# Fitting an antibody to a Desulfitobacterium regulator

The target is an ATP-dependent transcriptional regulator from Desulfitobacterium, possibly just one domain of it. The binder is an antibody Fv, with residues numbered sequentially along each chain. However plausible they seem, all structures and binding effects here are computed, not measured.

Target: MNFPADQNRGIQSLTYREKEVLRLRVKGYSSKKIAAVLTIEITTVRTHLKHIHSKLGVSSQTKLIQFVHKMHI

Starting design: VH: EVQLLESGPGLVKPSQTLSLTCTVSGGSVSDEDYEWSWIRQHPGKGLEWIGYIYDDGTTRYNPSLKSRVAMSVDTSKNQFSLTLSSVTAADTAVYYCARSNIYHEISIIWGQGTLVTVSS VL: DIQMTQSPSSLSASVGDRVTIACRASQSISNKLNWYQQKPGKAPKLLIYAAKNLQSGVPSRFSGSGSGTDFTLTISSVRPEDFATYFCQQRKAMPLTFGQGTKVDIK

The two are predicted to dock like this:
């Protein structure tokens, strides 16, 4: 499992909206369902996910879920 | 291990509709992490991005082709498709389907390409 | 649309030569540039992503440099298998656009 050098700082760099998207994604929500729940465009959800993956240094949804589980979020 | 294969008629008459299908094996078109793309290459020339489609059917098209292009996904057949209407000789090209990961550019996979000729 | 302009359009090189290909974007694309190699009858093959990063399995004689608008692909010592056409592609903005290609021929 590959993480950036400081995993706590990665999460602290997320915006409030990015944290909302992350929380729903970890619960197993699809991008379409996240868009519906947050009342935003699906393209905005995909942009948030792209930023989340970049900021946390994780390259797949599976690694994203594993990262969050290690951080007990 | 994921492979993409283009299929469809190699010859189309002017003013008709060009239709192509990309069959995916070793992976799934239902995977929301990917953009399922069509790209074409004109004879002896460069590459032109046509558009992509997501698993949920949402699309982005090249504005230069938007009025003539449509894409679809058939999850039951594990395929995605392209139509281009009102073709002319300028639409003669090798057509590629491709898959790219939304989050990671290094996972792009190309099909082998199929030549479509528009001729009377 | 962001136009991508490659130079030169073609060049001739001998085995062992250093080859340099330029790609210019009509506006800043940060580091969102890919380089592809294409041999006749084949699909393009990704060489370099994000301007400077070598794709897995690509020989170290290939390198990329630049950011913003000006980018360079370099082959430090050309080998027989490197005679091909090379394309740059920007991935900053839709529509995704490619350079017109640079054909590298044997001298």
């Amino acid at each position: 499992m590959n993480f950036p050098a400081d995993q706590n700082r990665g999460i602290q760099s997320l915006t409030y909206r990015e944290k909302e998207v992350l929380r729903l994604r970890v619960k197993g929500y699809s991008s379409k369902k996240i868009a519906a729940v947050l009342t935003i465009e699906i393209t905005t959800v995909r942009t948030h996910l792209k930023h989340i993956h970049s900021k946390l240094g994780v390259s797949s949804q599976t690694k994203l879920i594993q990262f969050v589980h290690k951080m007990h979020i | 291990e994921v492979q993409l294969l283009e299929s469809g008629p190699g010859l189309v008459k002017p003013s008709q509709t060009l239709s192509l299908t990309c069959t995916v094996s070793g992976g799934s078109v239902s995977d929301e992490d990917y953009e399922w793309s069509w790209i074409r290459q004109h004879p002896g020339k460069g590459l032109e991005w046509i558009g992509y489609i997501y698993d949920d059917g949402t699309t982005r098209y090249n504005p230069s082709l938007k009025s003539r292009v449509a894409m679809s996904v058939d999850t039951s057949k594990n395929q995605f498709s392209l139509t281009l209407s009102s073709v002319t000789a300028a639409d003669t090209a090798v057509y590629y389907c491709a898959r790219s990961n939304i989050y990671h550019e290094i996972s792009i996979i190309w099909g082998q390409g199929t030549l479509v000729t528009v001729s009377s | 649309d962001i136009q991508m302009t490659q130079s030169p359009s073609s060049l001739s090189a001998s085995v062992g030569d250093r080859v340099t290909i330029a790609c210019r974007a009509s506006q800043s694309i940060s580091n969102k540039l890919n380089w592809y190699q294409q041999k006749p009858g084949k699909a393009p093959k990704l060489l370099i992503y994000a301007a400077k990063n070598l794709q897995s399995g690509v020989p170290s004689r290939f390198s990329g440099s630049g950011s913003g608008t000006d980018f360079t692909l370099t082959i430090s010592s050309v080998r027989p298998e490197d005679f091909a056409t090379y394309f740059c592609q920007q991935r900053k903005a839709m529509p995704l656009t490619f350079g017109q290609g640079t054909k590298v021929d044997i001298k």

The starting site is largely helical and rich in positive charge. Heavy-chain Glu32 meets target Arg25, while heavy-chain Tyr54, Asp56 and Thr58 gather around target Arg46. Heavy-chain Tyr103 lies against the helix bearing target Leu49 and His53, and heavy-chain His104 touches target Ser59.

Each design makes one replacement in the incumbent, the best design so far, and is compared with it.

## Heavy-chain positions 105 and 58

Glu105, in CDR-H3, has no steady contact with the target. Is this binder improved by aspartate in place of heavy-chain Glu105?

Prediction: It appears not; binding is about the same, and the incumbent stays. The variant's pose is uncertain, but shortening an unengaged side chain plausibly costs little and gains little.

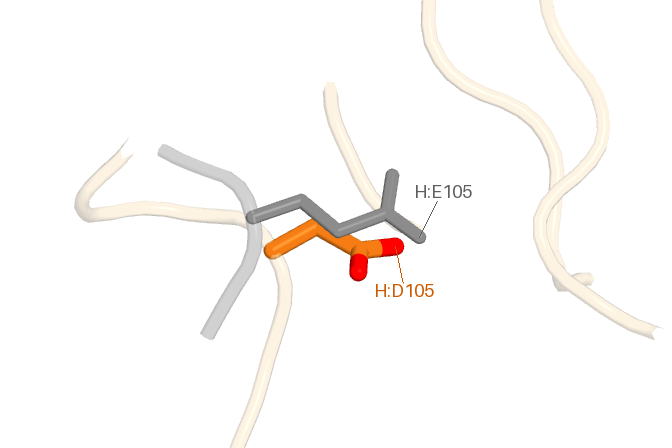
Aspartate in place of heavy-chain Glu105, with no target residue near enough to draw; in all close-ups the old side chain is gray, the new one orange and target residues blue. The close-ups each come from a single predicted structure, whose polar contacts are dashed; the text follows the consensus of the predictions, so the two can differ.

Thr58, in CDR-H2, hydrogen-bonds to target Arg46. Is the variant with glutamine in place of heavy-chain Thr58 going to bind worse?

Prediction: No, about equally, so threonine is kept. No reliable pose shows whether glutamine keeps the bond. Either its amide can serve as an acceptor too, or the bond matters little.

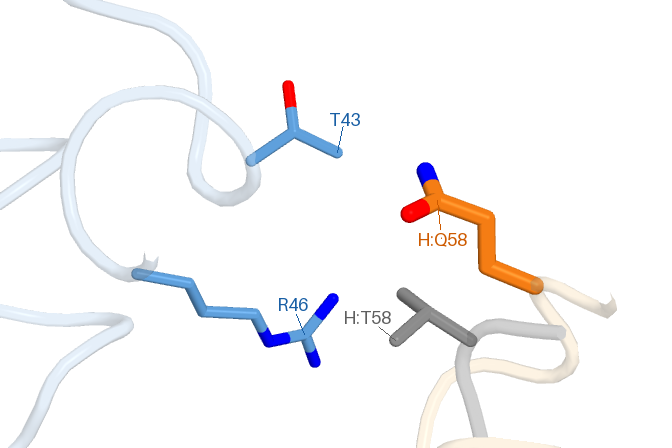
Glutamine in place of heavy-chain Thr58, with target Thr43 and Arg46.

## Around target Arg25, Arg46 and His53

Glu32, in CDR-H1, forms a salt bridge with target Arg25, rests against Ser30 and Ser31, and hydrogen-bonds to the Ser31 backbone. How does leucine in place of heavy-chain Glu32 look for binding?

Prediction: Poor; binding deteriorates, and leucine is dropped. The complex cannot be modelled with confidence, but a hydrocarbon side chain can supply neither the salt bridge nor a hydrogen bond, which probably explains the loss.

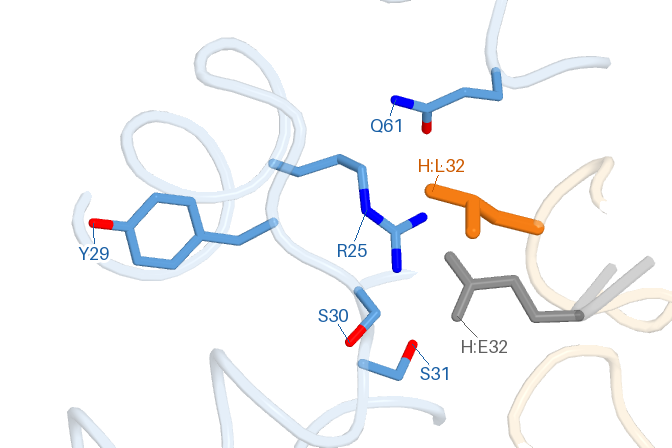
Leucine in place of heavy-chain Glu32, with target Arg25, Tyr29, Ser30, Ser31 and Gln61.

Tyr103, in CDR-H3, lies against target Leu49, Lys50 and His53 and hydrogen-bonds to Arg25. Is isoleucine in place of heavy-chain Tyr103 something I'd regret ordering?

Prediction: Probably; binding gets worse, and tyrosine stays. There is no dependable pose to inspect. Isoleucine is hydrophobic, but its short, branched shape may cover this surface less well than a flat ring.

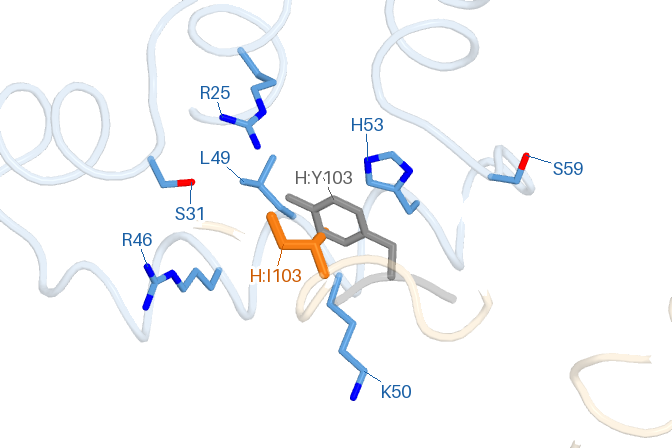
Isoleucine in place of heavy-chain Tyr103, with target Arg25, Ser31, Arg46, Leu49, Lys50, His53 and Ser59.

Is lysine in place of heavy-chain Tyr103, the same ring beside target Leu49 and His53, harmful or helpful to the complex?

Prediction: Harmful, and it is set aside. Its placement is unresolved. Losing the ring may be reason enough, and a positive charge near target Arg25 and Lys50 could add repulsion.

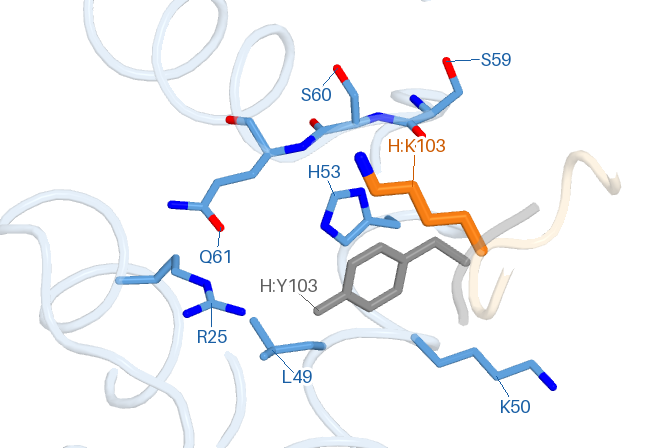
Lysine in place of heavy-chain Tyr103, laid onto the earlier design's pose, with target Arg25, Leu49, Lys50, His53, Ser59, Ser60 and Gln61.

Tyr54, in CDR-H2, rests against target Arg46. What's the likely effect of arginine in place of heavy-chain Tyr54?

Prediction: Likely a loss in binding, so the incumbent stands. No clear pose emerges. An aromatic face is a good partner for arginine's flat, charged end, and this replacement presumably gives that up while bringing like charges together.

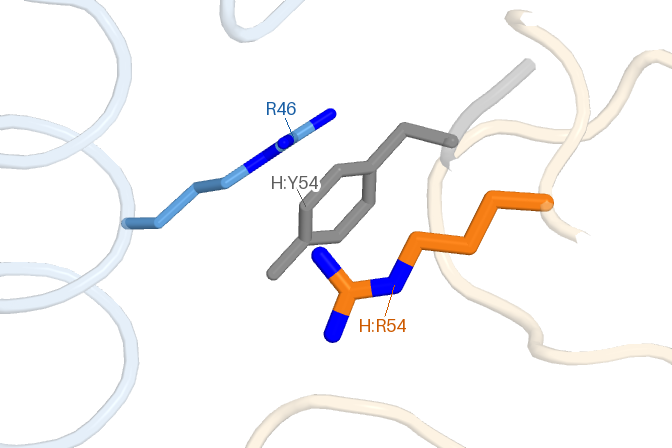
Arginine in place of heavy-chain Tyr54, with target Arg46.

Is this binder improved by leucine in place of heavy-chain Tyr103, which covers target Leu49, Lys50 and His53?

Prediction: It appears not; binding worsens, and leucine is discarded. Its contacts are uncertain, but together with isoleucine it suggests that hydrophobicity alone is insufficient here.

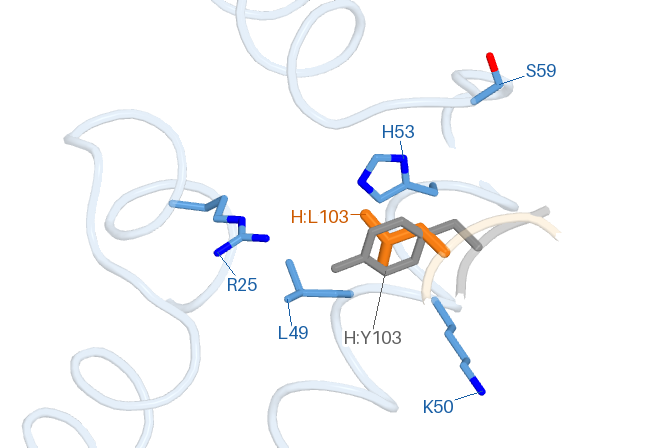
Leucine in place of heavy-chain Tyr103, with target Arg25, Leu49, Lys50, His53 and Ser59.

Is the variant with serine in place of heavy-chain Glu32, the partner of target Arg25 and Ser31, going to bind worse?

Prediction: Yes, worse, and glutamate remains. The pose is in doubt. Serine can hydrogen-bond but is short and uncharged, so this result and leucine's both point toward a need for the carboxylate.

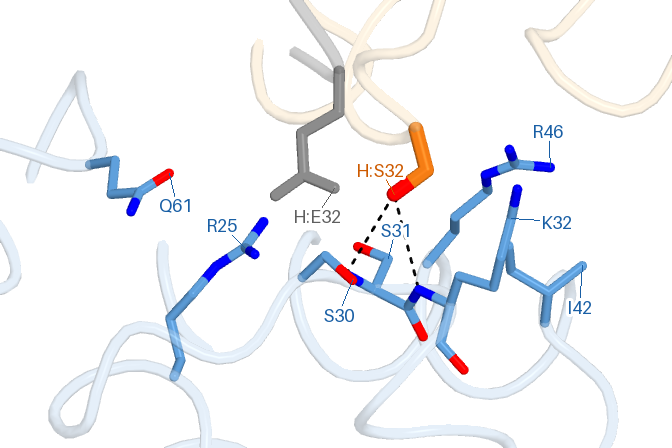
Serine in place of heavy-chain Glu32, with target Arg25, Ser30, Ser31, Lys32, Ile42, Arg46 and Gln61.

Tyr103 touches the target helix with its ring and target Arg25 with its hydroxyl. How does phenylalanine in place of heavy-chain Tyr103 look for binding?

Prediction: Unremarkable, with binding essentially unchanged; tyrosine is retained. Phenylalanine still lies against target Leu49 and His53, but loses the Arg25 bond and the Lys50 contact. Meanwhile heavy-chain Asp33 gains a hydrogen bond to target Ser31, and heavy-chain Ile102 settles against target Arg46. These may compensate, but across the variants at 103 the ring seems to matter more than the hydroxyl.

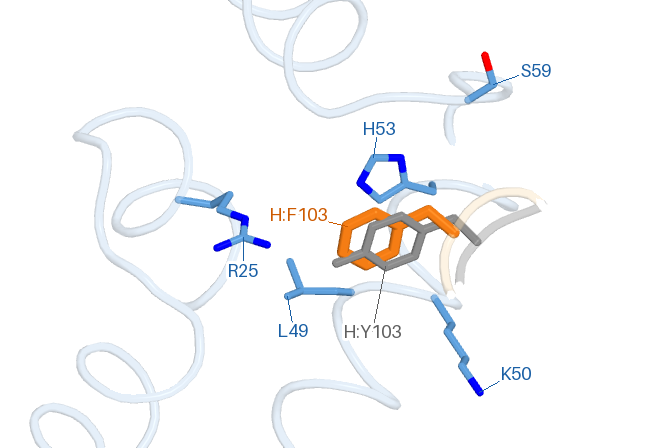
Phenylalanine in place of heavy-chain Tyr103, with target Arg25, Leu49, Lys50, His53 and Ser59.

Is aspartate in place of heavy-chain Tyr54, the ring against target Arg46, something I'd regret ordering?

Prediction: Probably; binding weakens, and the replacement is dropped. Its geometry is unsettled. Since both positive and negative replacements fare worse, the position probably needs the ring's broad surface. Heavy-chain Asp56 already gives target Arg46 an acidic partner.

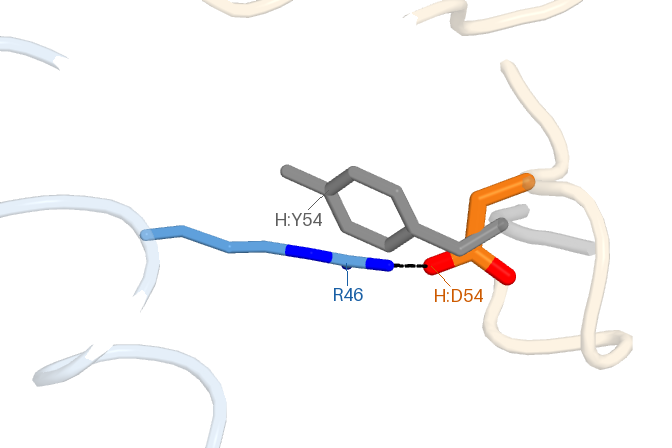
Aspartate in place of heavy-chain Tyr54, with target Arg46.

## The CDR3 loops

Ala93, in CDR-L3, makes no lasting contact with the target. Is serine in place of light-chain Ala93 harmful or helpful to the complex?

Prediction: Neither; roughly neutral, and alanine stays. Serine makes no steady contact either, so its hydroxyl apparently finds no partner on the target.

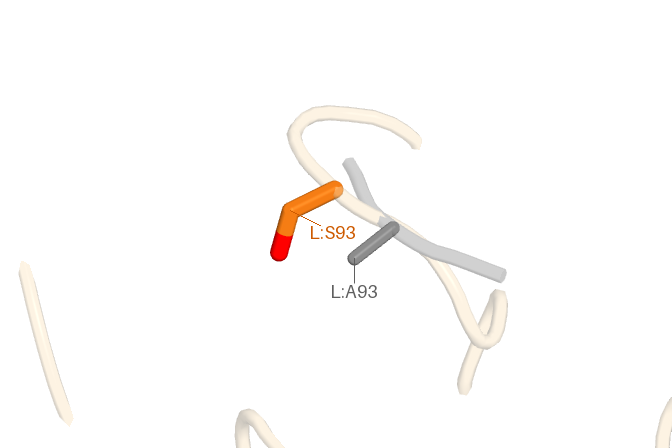
Serine in place of light-chain Ala93, with no target residue near enough to draw.

Ile102, in CDR-H3, only grazes target Lys50. What's the likely effect of valine in place of heavy-chain Ile102?

Prediction: Likely no real change in binding, leaving the incumbent in place. The pose is not trustworthy, but trimming one carbon from a marginal contact plausibly makes little difference.

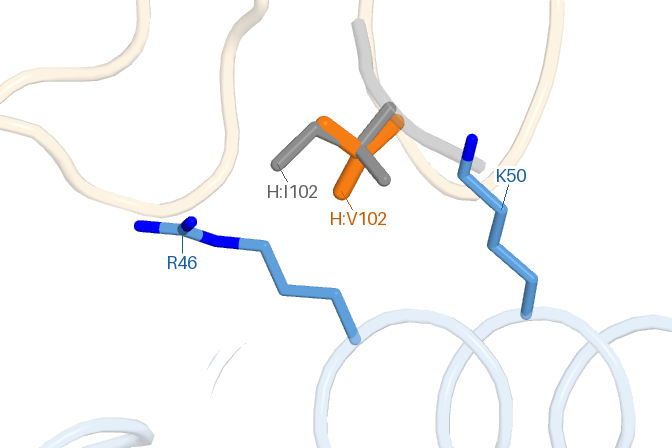
Valine in place of heavy-chain Ile102, with target Arg46 and Lys50.

Is this binder improved by glutamine in place of heavy-chain Ile102, that same light touch on target Lys50?

Prediction: It appears so, by a large margin, and this design becomes the incumbent. Glutamine itself only brushes target Arg46 and Lys50. The new contacts lie elsewhere: heavy-chain Asp33 rests against target Ser60 and hydrogen-bonds to the Gln61 backbone, while heavy-chain Asn101 bonds to the backbone of target Ser59. A polar side chain may suit these charged surroundings better than isoleucine or valine and let the loops seat differently, though its own contacts do not explain so large a gain.

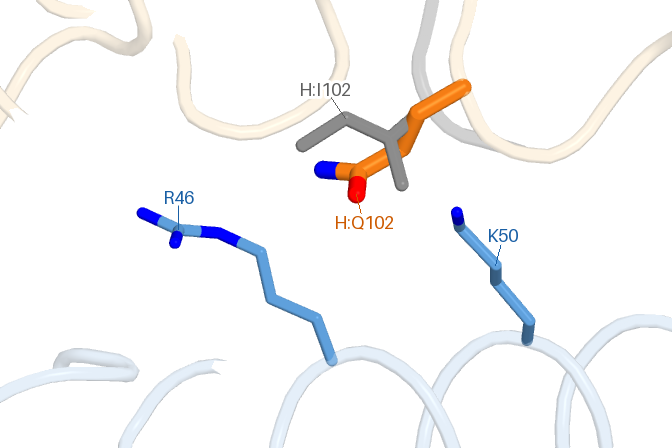
Glutamine in place of heavy-chain Ile102, with target Arg46 and Lys50.

## Acidic residues in CDR-H1 and CDR-H3

In the incumbent, Asp33 touches target Ser60 and bonds to the Gln61 backbone. Is the variant with glutamate in place of heavy-chain Asp33 going to bind worse?

Prediction: No, better, and it takes over as the incumbent, carrying Gln102 along. Glutamate keeps the Gln61 bond but loses the Ser60 contact, and heavy-chain Thr58 loses its bond to target Arg46. The contacts therefore do not account for the gain; perhaps the longer side chain reaches the backbone with less strain.

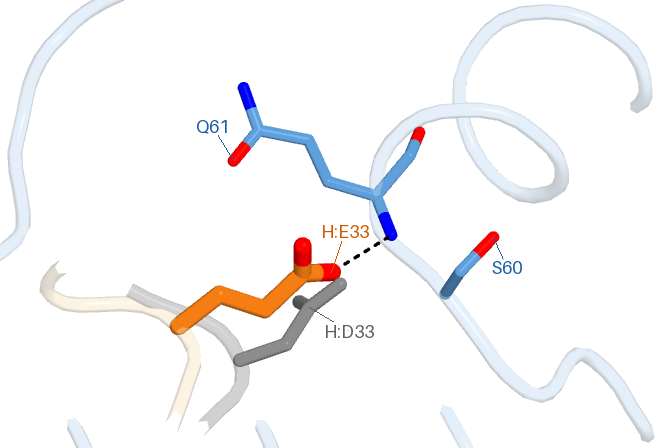
Glutamate in place of heavy-chain Asp33, with target Ser60 and Gln61.

With heavy-chain Gln102 and Glu33 present, Glu105 forms a salt bridge with target Lys50. How does aspartate in place of heavy-chain Glu105 look for binding now?

Prediction: Promising: binding improves, and this design becomes the incumbent. Aspartate keeps the salt bridge. Heavy-chain His104 moves from target Ser59 to Met1, heavy-chain Ile106 meets target Phe3, and heavy-chain Thr58 regains its bond to target Arg46. The shorter acid may hold CDR-H3 in a position that better receives the target's N-terminus. The same replacement was predicted to be neutral when position 105 had no steady partner, so its value evidently depends on context.

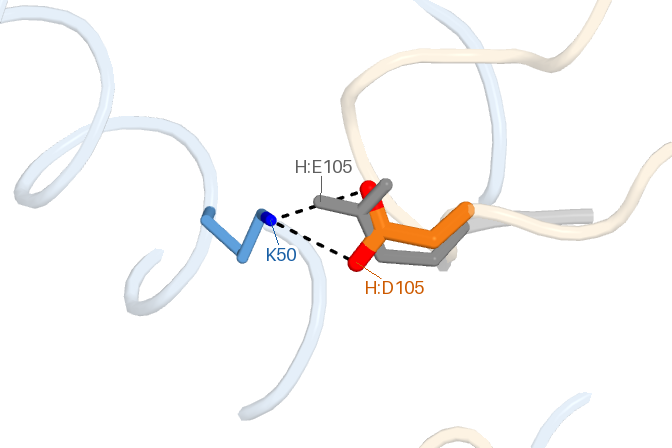
Aspartate in place of heavy-chain Glu105, with target Lys50.

## What the target wants

The best design combines heavy-chain Glu33, Gln102 and Asp105. It is predicted to bind far better than the start, with a confidently modelled interface.

Best design: VH: EVQLLESGPGLVKPSQTLSLTCTVSGGSVSDEEYEWSWIRQHPGKGLEWIGYIYDDGTTRYNPSLKSRVAMSVDTSKNQFSLTLSSVTAADTAVYYCARSNQYHDISIIWGQGTLVTVSS VL: DIQMTQSPSSLSASVGDRVTIACRASQSISNKLNWYQQKPGKAPKLLIYAAKNLQSGVPSRFSGSGSGTDFTLTISSVRPEDFATYFCQQRKAMPLTFGQGTKVDIK

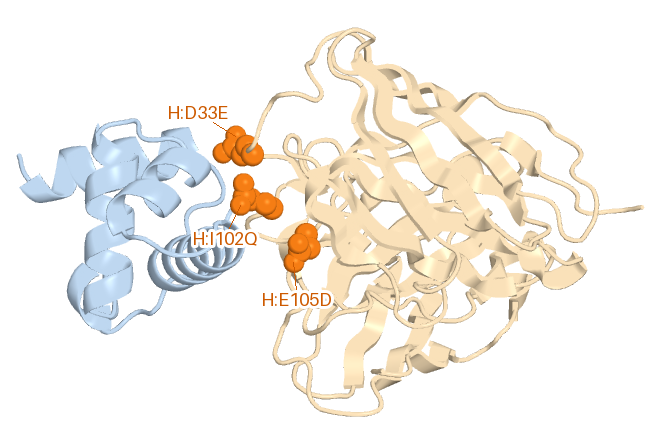
The whole final complex, with the target pale blue, the binder pale orange and side chains that differ from the start as orange spheres.

The predictions favor acidic partners for the target's basic residues: heavy-chain Glu32 for Arg25, Asp56 for Arg46 and the short Asp105 for Lys50. They also favor aromatic rings at heavy-chain 54, against target Arg46, and at heavy-chain 103, against target Leu49 and His53. The hydroxyl at 103 looks dispensable, and its bond to Arg25 is absent from the best design.

Glutamine is preferred at heavy-chain 102, with heavy-chain Asn101 and Glu33 bonding to the backbone of target Ser59 and Gln61. Target Met1 and Phe3 are covered by heavy-chain His104 and Ile106 and light-chain Tyr49, with heavy-chain Ile108 and light-chain Ala50 and Arg91 alongside. Light-chain Tyr49 and Asn53 bond to the backbone of target Asn2. These N-terminal contacts, like that of Asp56, are not tested by replacement.

Heavy-chain 58 and light-chain 93 tolerate the polar replacements tried. What the predictions advise against is removing the acid at heavy-chain 32, putting either charge at heavy-chain 54, or exchanging the ring at heavy-chain 103 for an aliphatic or basic side chain.